Mutating a nanobody against a Streptomyces polyketide cyclase

A tyrosine on a β-strand marks the site in question, among neighbors both greasy and charged. The target is a Streptomyces protein of the polyketide cyclase/dehydrase and lipid transport family, possibly just one domain of it. Every structure and effect on binding described here is computed, not measured.

Target: MQLTMSRLSVPSRTPLPEGLDAELREAGVFWDAVRVPGDSGERVLAVLDDDCGAVIRDACNRTVYFMVRPGAADAWRFPVEARVRVLGTGCYVVVPPPHCDRWAAVFWARPVVNGRVLTRSRRLHAVIQNVVAGASAR

Starting nanobody: QVQLQESGGGLVQAGGSLRLSCAGSGRTFDRSLDAWFRQAPGKEREFVSSISVPGGFKVYRDSVKGRFTIARDNAANAVYLQMNSLKPEDTAVYYCAALGDENNKLYWGQGTQVTVSS

The predicted pose of the binder on its target:
Amino acid sequence: MQLTMSRLSVPSRTPLPEGLDAELREAGVFWDAVRVPGDSGERVLAVLDDDCGAVIRDACNRTVYFMVRPGAADAWRFPVEARVRVLGTGCYVVVPPPHCDRWAAVFWARPVVNGRVLTRSRRLHAVIQNVVAGASAR
Amino acid sequence: QVQLQESGGGLVQAGGSLRLSCAGSGRTFDRSLDAWFRQAPGKEREFVSSISVPGGFKVYRDSVKGRFTIARDNAANAVYLQMNSLKPEDTAVYYCAALGDENNKLYWGQGTQVTVSS
């Protein structure tokens, strides 16, 4: 008997892990993720500064994940070379525990502050488009 | 199509050891993480251990720390779980899983039964 992926995943009961360990969480439940790799991801983070929700950094894969309202990024389009990915239902992200510091493999580049998990989608969309368009125009 | 194949399960006495293996077959894909999960009858599936493909960072569920060791053979594209000092509460179906690097999709094996008798 082969189980479906949804039957093998741990159901998400909270937007983020509450224990001491990182968790593998499915997007599309409480948030969709927007993965921005390499230098572009760091530039988006720098332009947003503190005008964003929580942001995950995966140091090993050199990428950052922004969280937006489920469905908000479905129509976003970017140049294929930018390697920006919108991750919804069926996609998974390693989410660090609340107090994970930068010495871990995956940690919060921006922690949750005042309960704010999500980044405003219009703001994030505009910043990503500007960053990736600047890189392409060079 | 990617297929993950577990092996190494079986029946073992408490205090014993087993080594689980998981290897990909068919079309390969770049992966960012390999993991082991387990599910005992009547319980929710639970995380056991993971290893990041870049960097080799290992994470363990607290209840298996010091008893289980995850390792990856990059040349064989295989992941292993060495389980020592097994306890009856470790009895479960063990699943390997791999997180696709480009798509963030989680791919699962079919599972292998581990039964630890007291």
């Amino acid at each position: 008997m082969q189980l479906t992926m949804s039957r093998l995943s741990v159901p998400s009961r909270t937007p983020l892990p509450e224990g001491l360990d990182a968790e593998l969480r499915e997007a599309g439940v409480f948030w969709d993720a927007v993965r921005v790799p390499g230098d572009s991801g760091e530039r988006v983070l720098a332009v947003l500064d503190d005008d964003c929700g929580a942001v995950i950094r995966d140091a090993c894969n050199r990428t950052v994940y922004f969280m937006v309202r489920p469905g908000a990024a479905d129509a976003w389009r970017f140049p294929v070379e930018a390697r920006v990915r919108v991750l919804g239902t069926g996609c998974y992200v390693v989410v660090p525990p609340p107090h994970c510091d930068r010495w871990a493999a995956v940690f919060w580049a921006r922690p949750v502050v005042n309960g704010r998990v999500l980044t405003r989608s219009r703001r994030l969309h505009a910043v990503i488009q500007n960053v990736v368009a600047g890189a392409s125009a060079r | 199509q990617v297929q993950l194949q577990e092996s190494g399960g079986g029946l073992v006495q408490a205090g014993g050891s087993l080594r689980l293996s998981c290897a990909g077959s068919g079309r390969t894909f770049d992966r960012s993480l390999d993991a082991w999960f387990r599910q005992a009858p009547g319980k929710e599936r639970e995380f056991v251990s993971s290893i990041s493909v870049p960097g080799g960072f290992k994470v363990y569920r607290d209840s298996v720390k010091g008893r289980f060791t995850i390792a990856r053979d990059n040349a064989a594209n295989a992941v292993y779980l060495q389980m020592n000092s097994l306890k009856p509460e470790d009895t479960a179906v063990y699943y390997c899983a791999a997180l696709g690097d480009e798509n963030n999709k989680l791919y699962w094996g079919q599972g292998t039964q581990v039964t630890v008798s007291s």

Numbering runs sequentially along each chain, not by an antibody scheme. Each variant mutates the best nanobody so far, the incumbent, and is compared with it.

1. In CDR3, Asn104 hydrogen-bonds to the target's Arg35, Tyr65 and Tyr92 backbone and rests against its Leu87. What does p.Asn104Ile do? It is expected to reduce affinity sharply, and is dropped. No reliable complex emerges, probably because isoleucine's side chain cannot satisfy those polar partners.

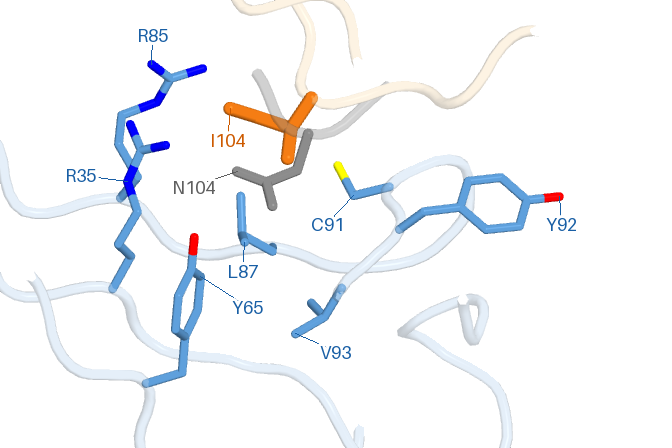
The p.Asn104Ile site near target Arg35, Tyr65 and Tyr92, with the old side chain gray, the new orange and target residues blue. Only one of the repeated predictions is pictured each time, with dashes for its possible hydrogen bonds; a bond that most other predictions lack is treated as absent in the text.

2. What if p.Asn104Met replaces that same hydrogen-bonding residue, alongside p.Lys105Asn, where lysine grazes target Thr89 and Gly90? A steep fall in affinity is expected, so the starting design stays. The binding mode becomes uncertain. Losing the amide at 104 is a plausible cause, though the mutations are not separated.

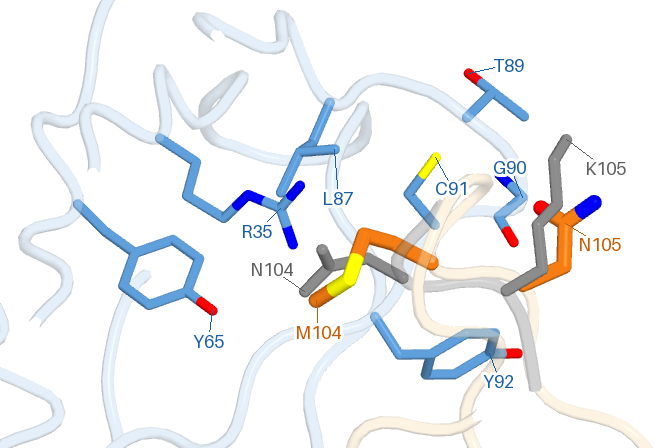
Mutations p.Asn104Met and p.Lys105Asn beside target Arg35, Tyr65, Thr89 and Gly90.

3. In CDR2, Ser52 only brushes target Cys60, while Phe57 lies against Cys60 and Ala105. How do p.Ser52Tyr and p.Phe57Tyr fare together? The pair is expected to enhance affinity and becomes the incumbent. Tyr52 hydrogen-bonds to target Asp58 and contacts Cys60, Val94 and Val106, apparently filling space serine left empty. Tyr57 meets target Ala104 and Ala105. The nanobody also shifts, bringing its Phe47 to target Leu24, Val59 to Ala22, and Lys65 into a salt bridge with Asp21. Neither mutation can take sole credit.

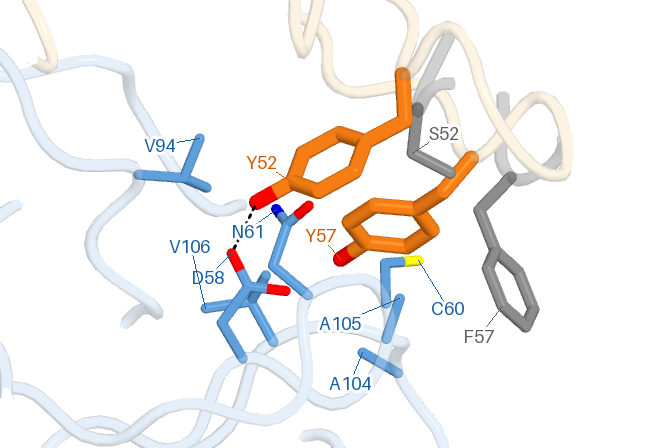
Mutations p.Ser52Tyr and p.Phe57Tyr among target Asp58, Cys60, Val94, Ala105 and Val106.

4. Ser32 in CDR1 makes only glancing contact with target Asn61. What follows from p.Ser32Pro? Affinity is expected to decline, and serine stays. Proline touches Asn61 just as lightly, but the nanobody moves: Trp108 reaches target Met5, while Phe47, Tyr52 and Val59 lose target Leu24, Cys60 and Ala22, respectively. Proline's restricted backbone may disturb the loop.

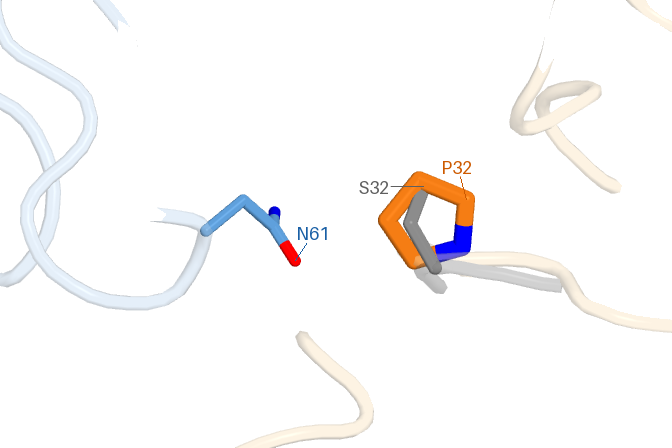
The p.Ser32Pro site next to target Asn61.

5. Leu99 in CDR3 leans on target Tyr92. How does p.Leu99Met compare? It is expected to enhance affinity greatly and is carried forward. Methionine contacts the same ring. Val59 gains target Glu23, while Tyr57 loses Ala104 and Leu106 loses Leu24. The flexible, sulfur-containing chain may fit the ring better, but the contacts do not explain so large a gain.

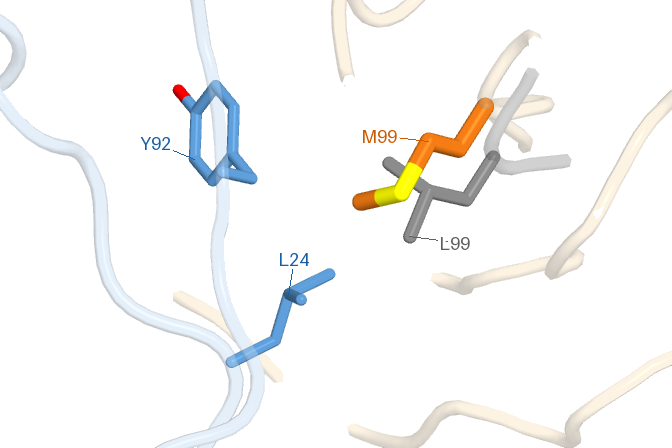
The p.Leu99Met site with target Leu24 and Tyr92.

6. Asn104 still bonds to target Arg35 and Tyr65. What happens with the similarly shaped p.Asn104Asp? The expected result is much reduced affinity, so asparagine stays. No dependable complex forms. Aspartate adds a charge and lacks the amide's hydrogen-bond donor, suggesting that shape alone is insufficient.

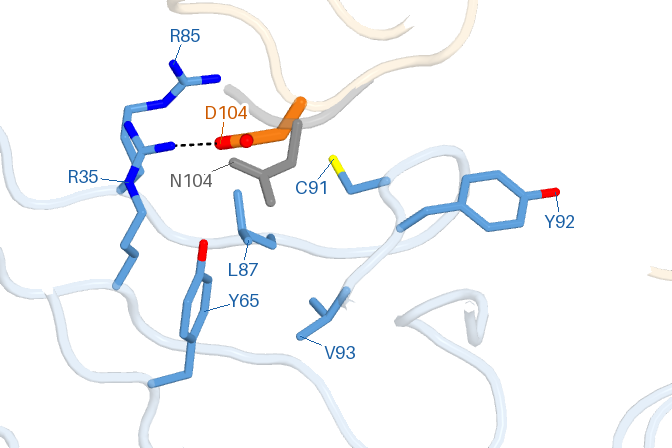
The p.Asn104Asp site near target Arg35, Tyr65 and Tyr92.

7. Tyr52 bonds to target Asp58, and Asn104 to Arg35 and Tyr65. What comes of p.Tyr52Ile with p.Asn104Tyr? They are expected to reduce affinity severely and are discarded. Ile52 hardly reaches the target. Tyr104 keeps both side-chain bonds, yet Asp101 and Glu102 lose their backbone bonds to target Arg35, perhaps displaced by the ring. Either mutation could contribute.

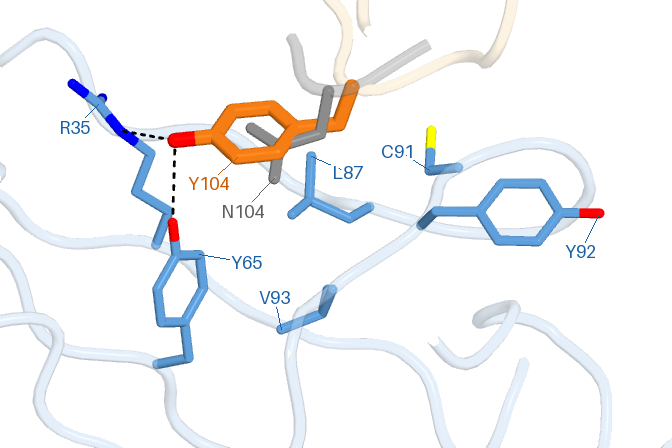
The p.Asn104Tyr site among target Arg35, Tyr65, Leu87 and Cys91.

8. Asp101 bonds to target Arg35 through backbone, and Leu106 touches target Tyr92. What is the effect of p.Asp101Gln with p.Leu106Val? Expected affinity is essentially unchanged, and the incumbent stands. Both contacts survive, which may explain the tolerance. New backbone bonds to target Gly90 and Leu20, from Val106 and Asp62, bring no net gain.

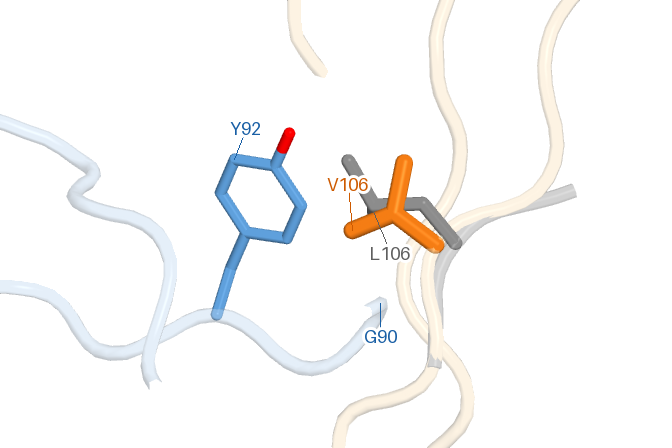
The p.Leu106Val site beside target Gly90 and Tyr92.

9. Tyr52 bonds to target Asp58, while Tyr57 now covers target Ala105 and Val106. Where do p.Tyr52Phe and p.Tyr57Thr lead? This variant is expected to reduce affinity, so both tyrosines remain. Phe52 retains its nonpolar contacts but has no hydroxyl for Asp58, and Thr57 reaches only Ala105. Either loss might be responsible.

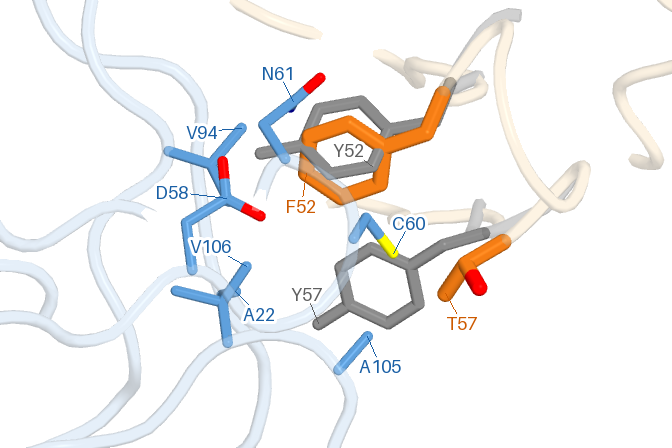
Mutations p.Tyr52Phe and p.Tyr57Thr near target Asp58, Val94, Ala105 and Val106.

10. Besides its hydrogen bonds, Asn104 touches the hydrophobic target Leu87. How does p.Asn104Leu perform? A large drop in affinity is expected, and it is set aside. The nanobody finds no convincing position. Leucine approximates asparagine's outline but presumably leaves target Arg35 and Tyr65 without a partner.

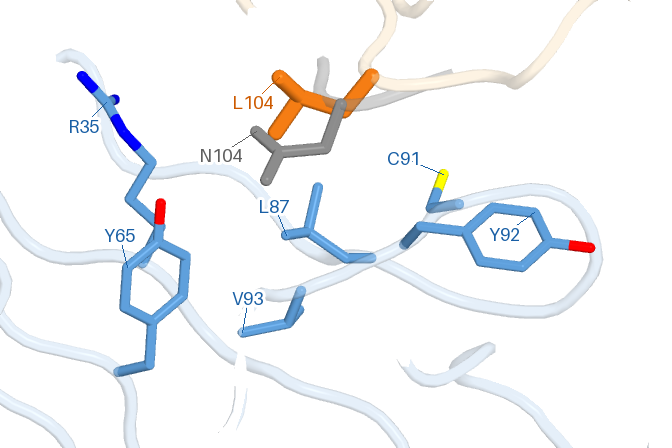
The p.Asn104Leu site near target Arg35, Tyr65 and Leu87.

11. With Tyr52 intact, what does p.Asn104Tyr alone do in place of the bonds to target Arg35 and Tyr65? It is expected to reduce affinity heavily and is not kept. The ring bonds to target Tyr65 and presses on Arg35, Leu87 and Cys91, but Asp101 and Glu102 again lose their backbone bonds to Arg35. Extra bulk seems to cost the neighboring loop its grip.

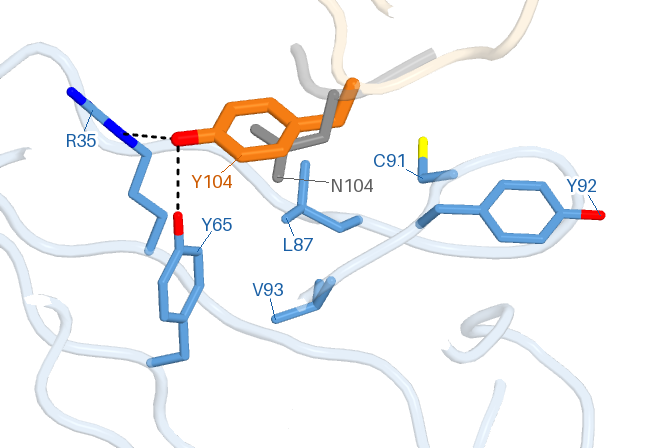
The p.Asn104Tyr site with target Arg35, Tyr65, Leu87 and Cys91.

12. Tyr57 rests on target Ala105 and Val106, and Asn104 bonds to Arg35 and Tyr65. How does the site receive p.Tyr57Arg and p.Asn104Arg? Far lower affinity is expected, leaving the incumbent in place. The complex cannot be modelled with confidence. A long cation beside target Arg35 is a likely problem, although Arg57 may share the blame.

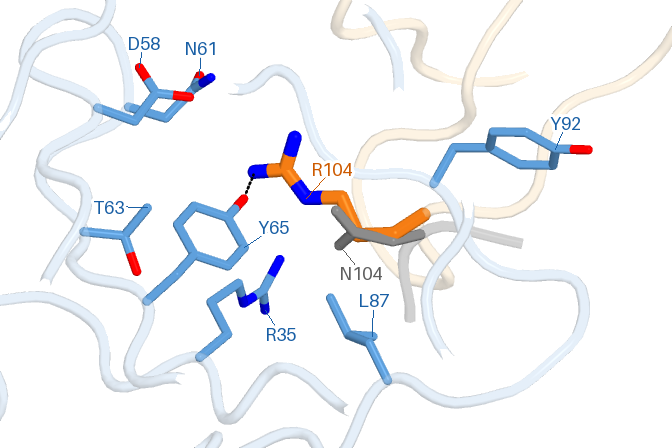
The p.Asn104Arg site near target Arg35, Asp58 and Tyr65.

13. Glu102 makes backbone bonds to target Arg35 and Arg85, close to Asn104's bonds to Arg35 and Tyr65. What results from p.Glu102Asp plus p.Asn104Asp? The combination is expected to reduce affinity markedly and is rejected. Asp104 forms a salt bridge with target Arg35, but the bonds to Tyr65 and Tyr92 vanish, as do the backbone bonds from positions 101 and 102 to Arg35. Charge pairing apparently cannot replace that network.

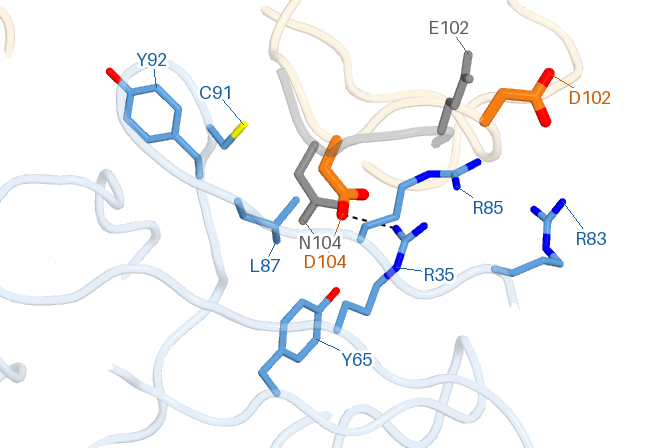
Mutations p.Glu102Asp and p.Asn104Asp near target Arg35, Tyr65 and Arg85.

14. Ser50 in CDR2 skims target Leu24. Does p.Ser50Asn matter? No appreciable change in affinity is expected, and serine is retained. Asparagine only grazes target Leu24 and Val94, while Tyr57 trades target Val106 for Cys60. Position 50 seems to contribute little with either residue.

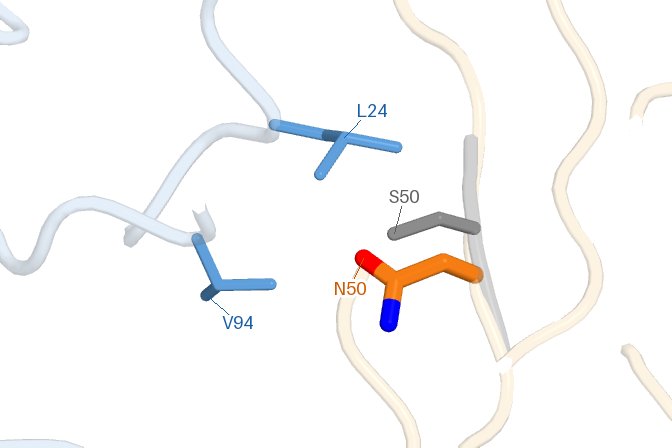
The p.Ser50Asn site beside target Leu24 and Val94.

15. Asp101 has its backbone bond to target Arg35. What about lengthening it with p.Asp101Glu? Affinity is expected to stay about level, so the incumbent holds. The bond persists, as it did with glutamine, suggesting that the main chain does the work here.

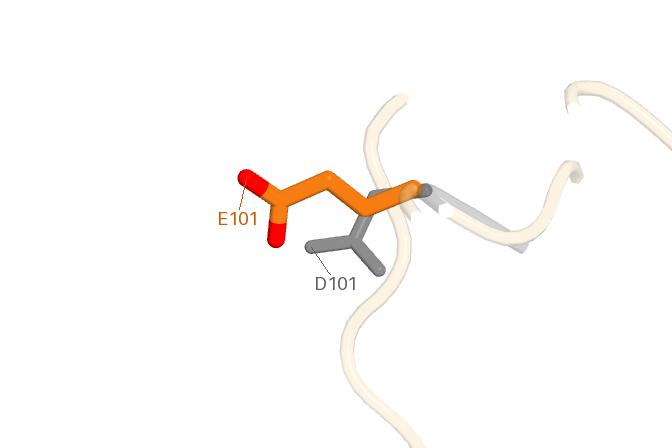
The p.Asp101Glu site, with no target residue close enough to draw.

16. Tyr57 contacts target Ala105 and Val106, and Glu102 makes backbone bonds to Arg35 and Arg85. What do p.Tyr57Ala and p.Glu102Trp bring? They are expected to reduce affinity, and neither is adopted. Trp102 preserves both bonds, whereas Ala57 scarcely reaches target Ala105. The missing ring is the likelier cause, though it is not tested alone.

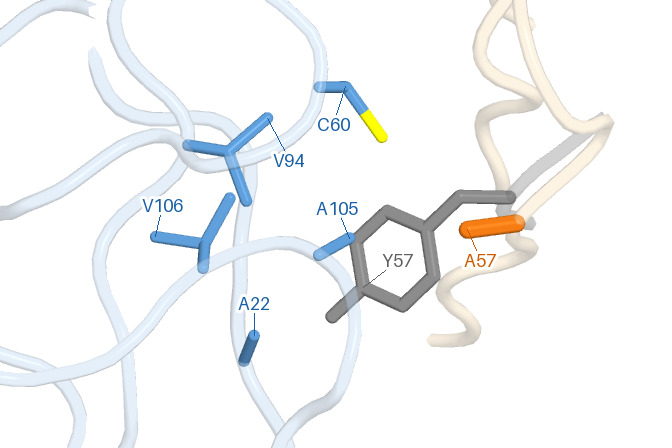
The p.Tyr57Ala site near target Ala105 and Val106.

17. How does a smaller polar residue, p.Asn104Ser, handle asparagine's links to target Arg35, Tyr65 and Tyr92? Reduced affinity is expected, though less drastically than with the other replacements, and asparagine remains. Serine keeps target Arg35, Leu87 and the Tyr92 backbone pairing but misses Tyr65, and Asp101 loses its bond to Arg35. It probably fits but falls short in reach.

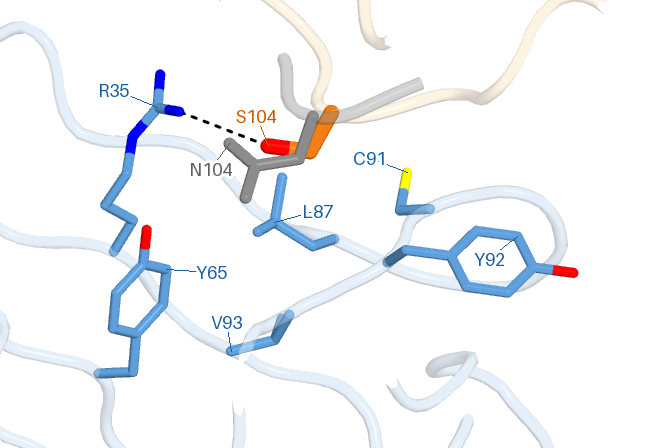
The p.Asn104Ser site among target Arg35, Tyr65, Leu87 and Tyr92.

18. Asn104 bonds to target Arg35 and Tyr65, and Leu106 sits against Tyr92. What happens with p.Asn104Val and p.Leu106Ile? Affinity is expected to plunge, and the incumbent is kept. No credible binding mode appears. Valine's nonpolar side chain is the main suspect, given the earlier variants at 104, but Ile106 is not tested separately.

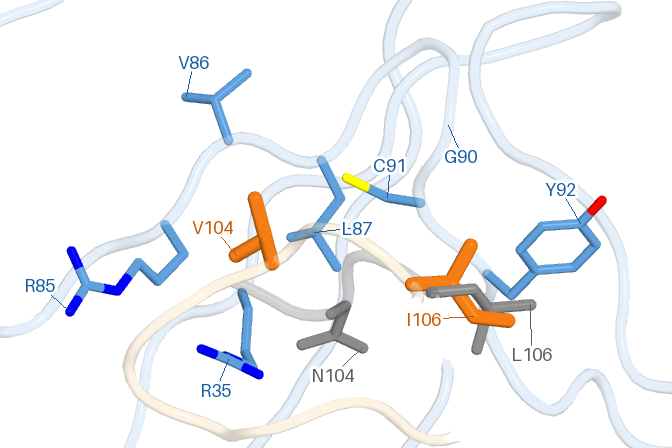
Mutations p.Asn104Val and p.Leu106Ile near target Arg35, Leu87, Gly90 and Tyr92.

The best design is variant 5, carrying p.Ser52Tyr, p.Phe57Tyr and p.Leu99Met. Its interface is confidently modelled, and it is expected to enhance affinity greatly over the start.

Final nanobody: QVQLQESGGGLVQAGGSLRLSCAGSGRTFDRSLDAWFRQAPGKEREFVSSIYVPGGYKVYRDSVKGRFTIARDNAANAVYLQMNSLKPEDTAVYYCAAMGDENNKLYWGQGTQVTVSS

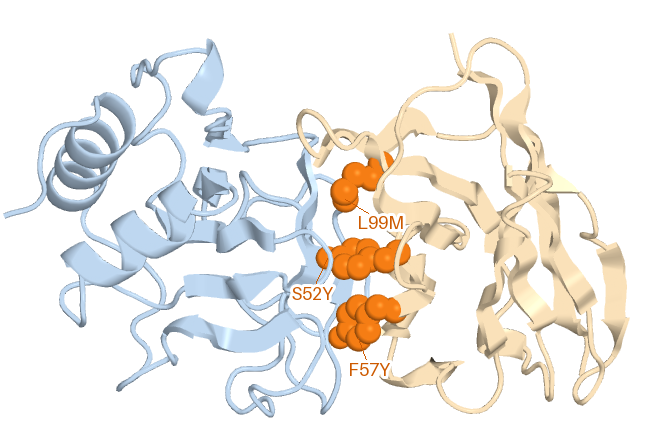
The whole final complex, with the target pale blue, the nanobody pale orange and the mutated side chains as orange spheres.

Against this target, the predictions favor a compact, neutral amide at nanobody position 104, bonding to target Arg35 and Tyr65 while pairing with the Tyr92 backbone. They favor methionine at 99, joining the nanobody's Phe37, Leu106 and Trp108 around the Tyr92 ring. In CDR2 they favor tyrosines together at 52 and 57, the first offering a hydroxyl to target Asp58 and the second covering Ala105 and Val106. Positions 101 and 102 appear to serve mainly through backbone bonds to the target's arginines, while 50, 101 and 106 tolerate the modest changes tried. The predictions argue against nonpolar, bulky or charged residues at 104, small side chains in place of the CDR2 tyrosines, and proline at 32.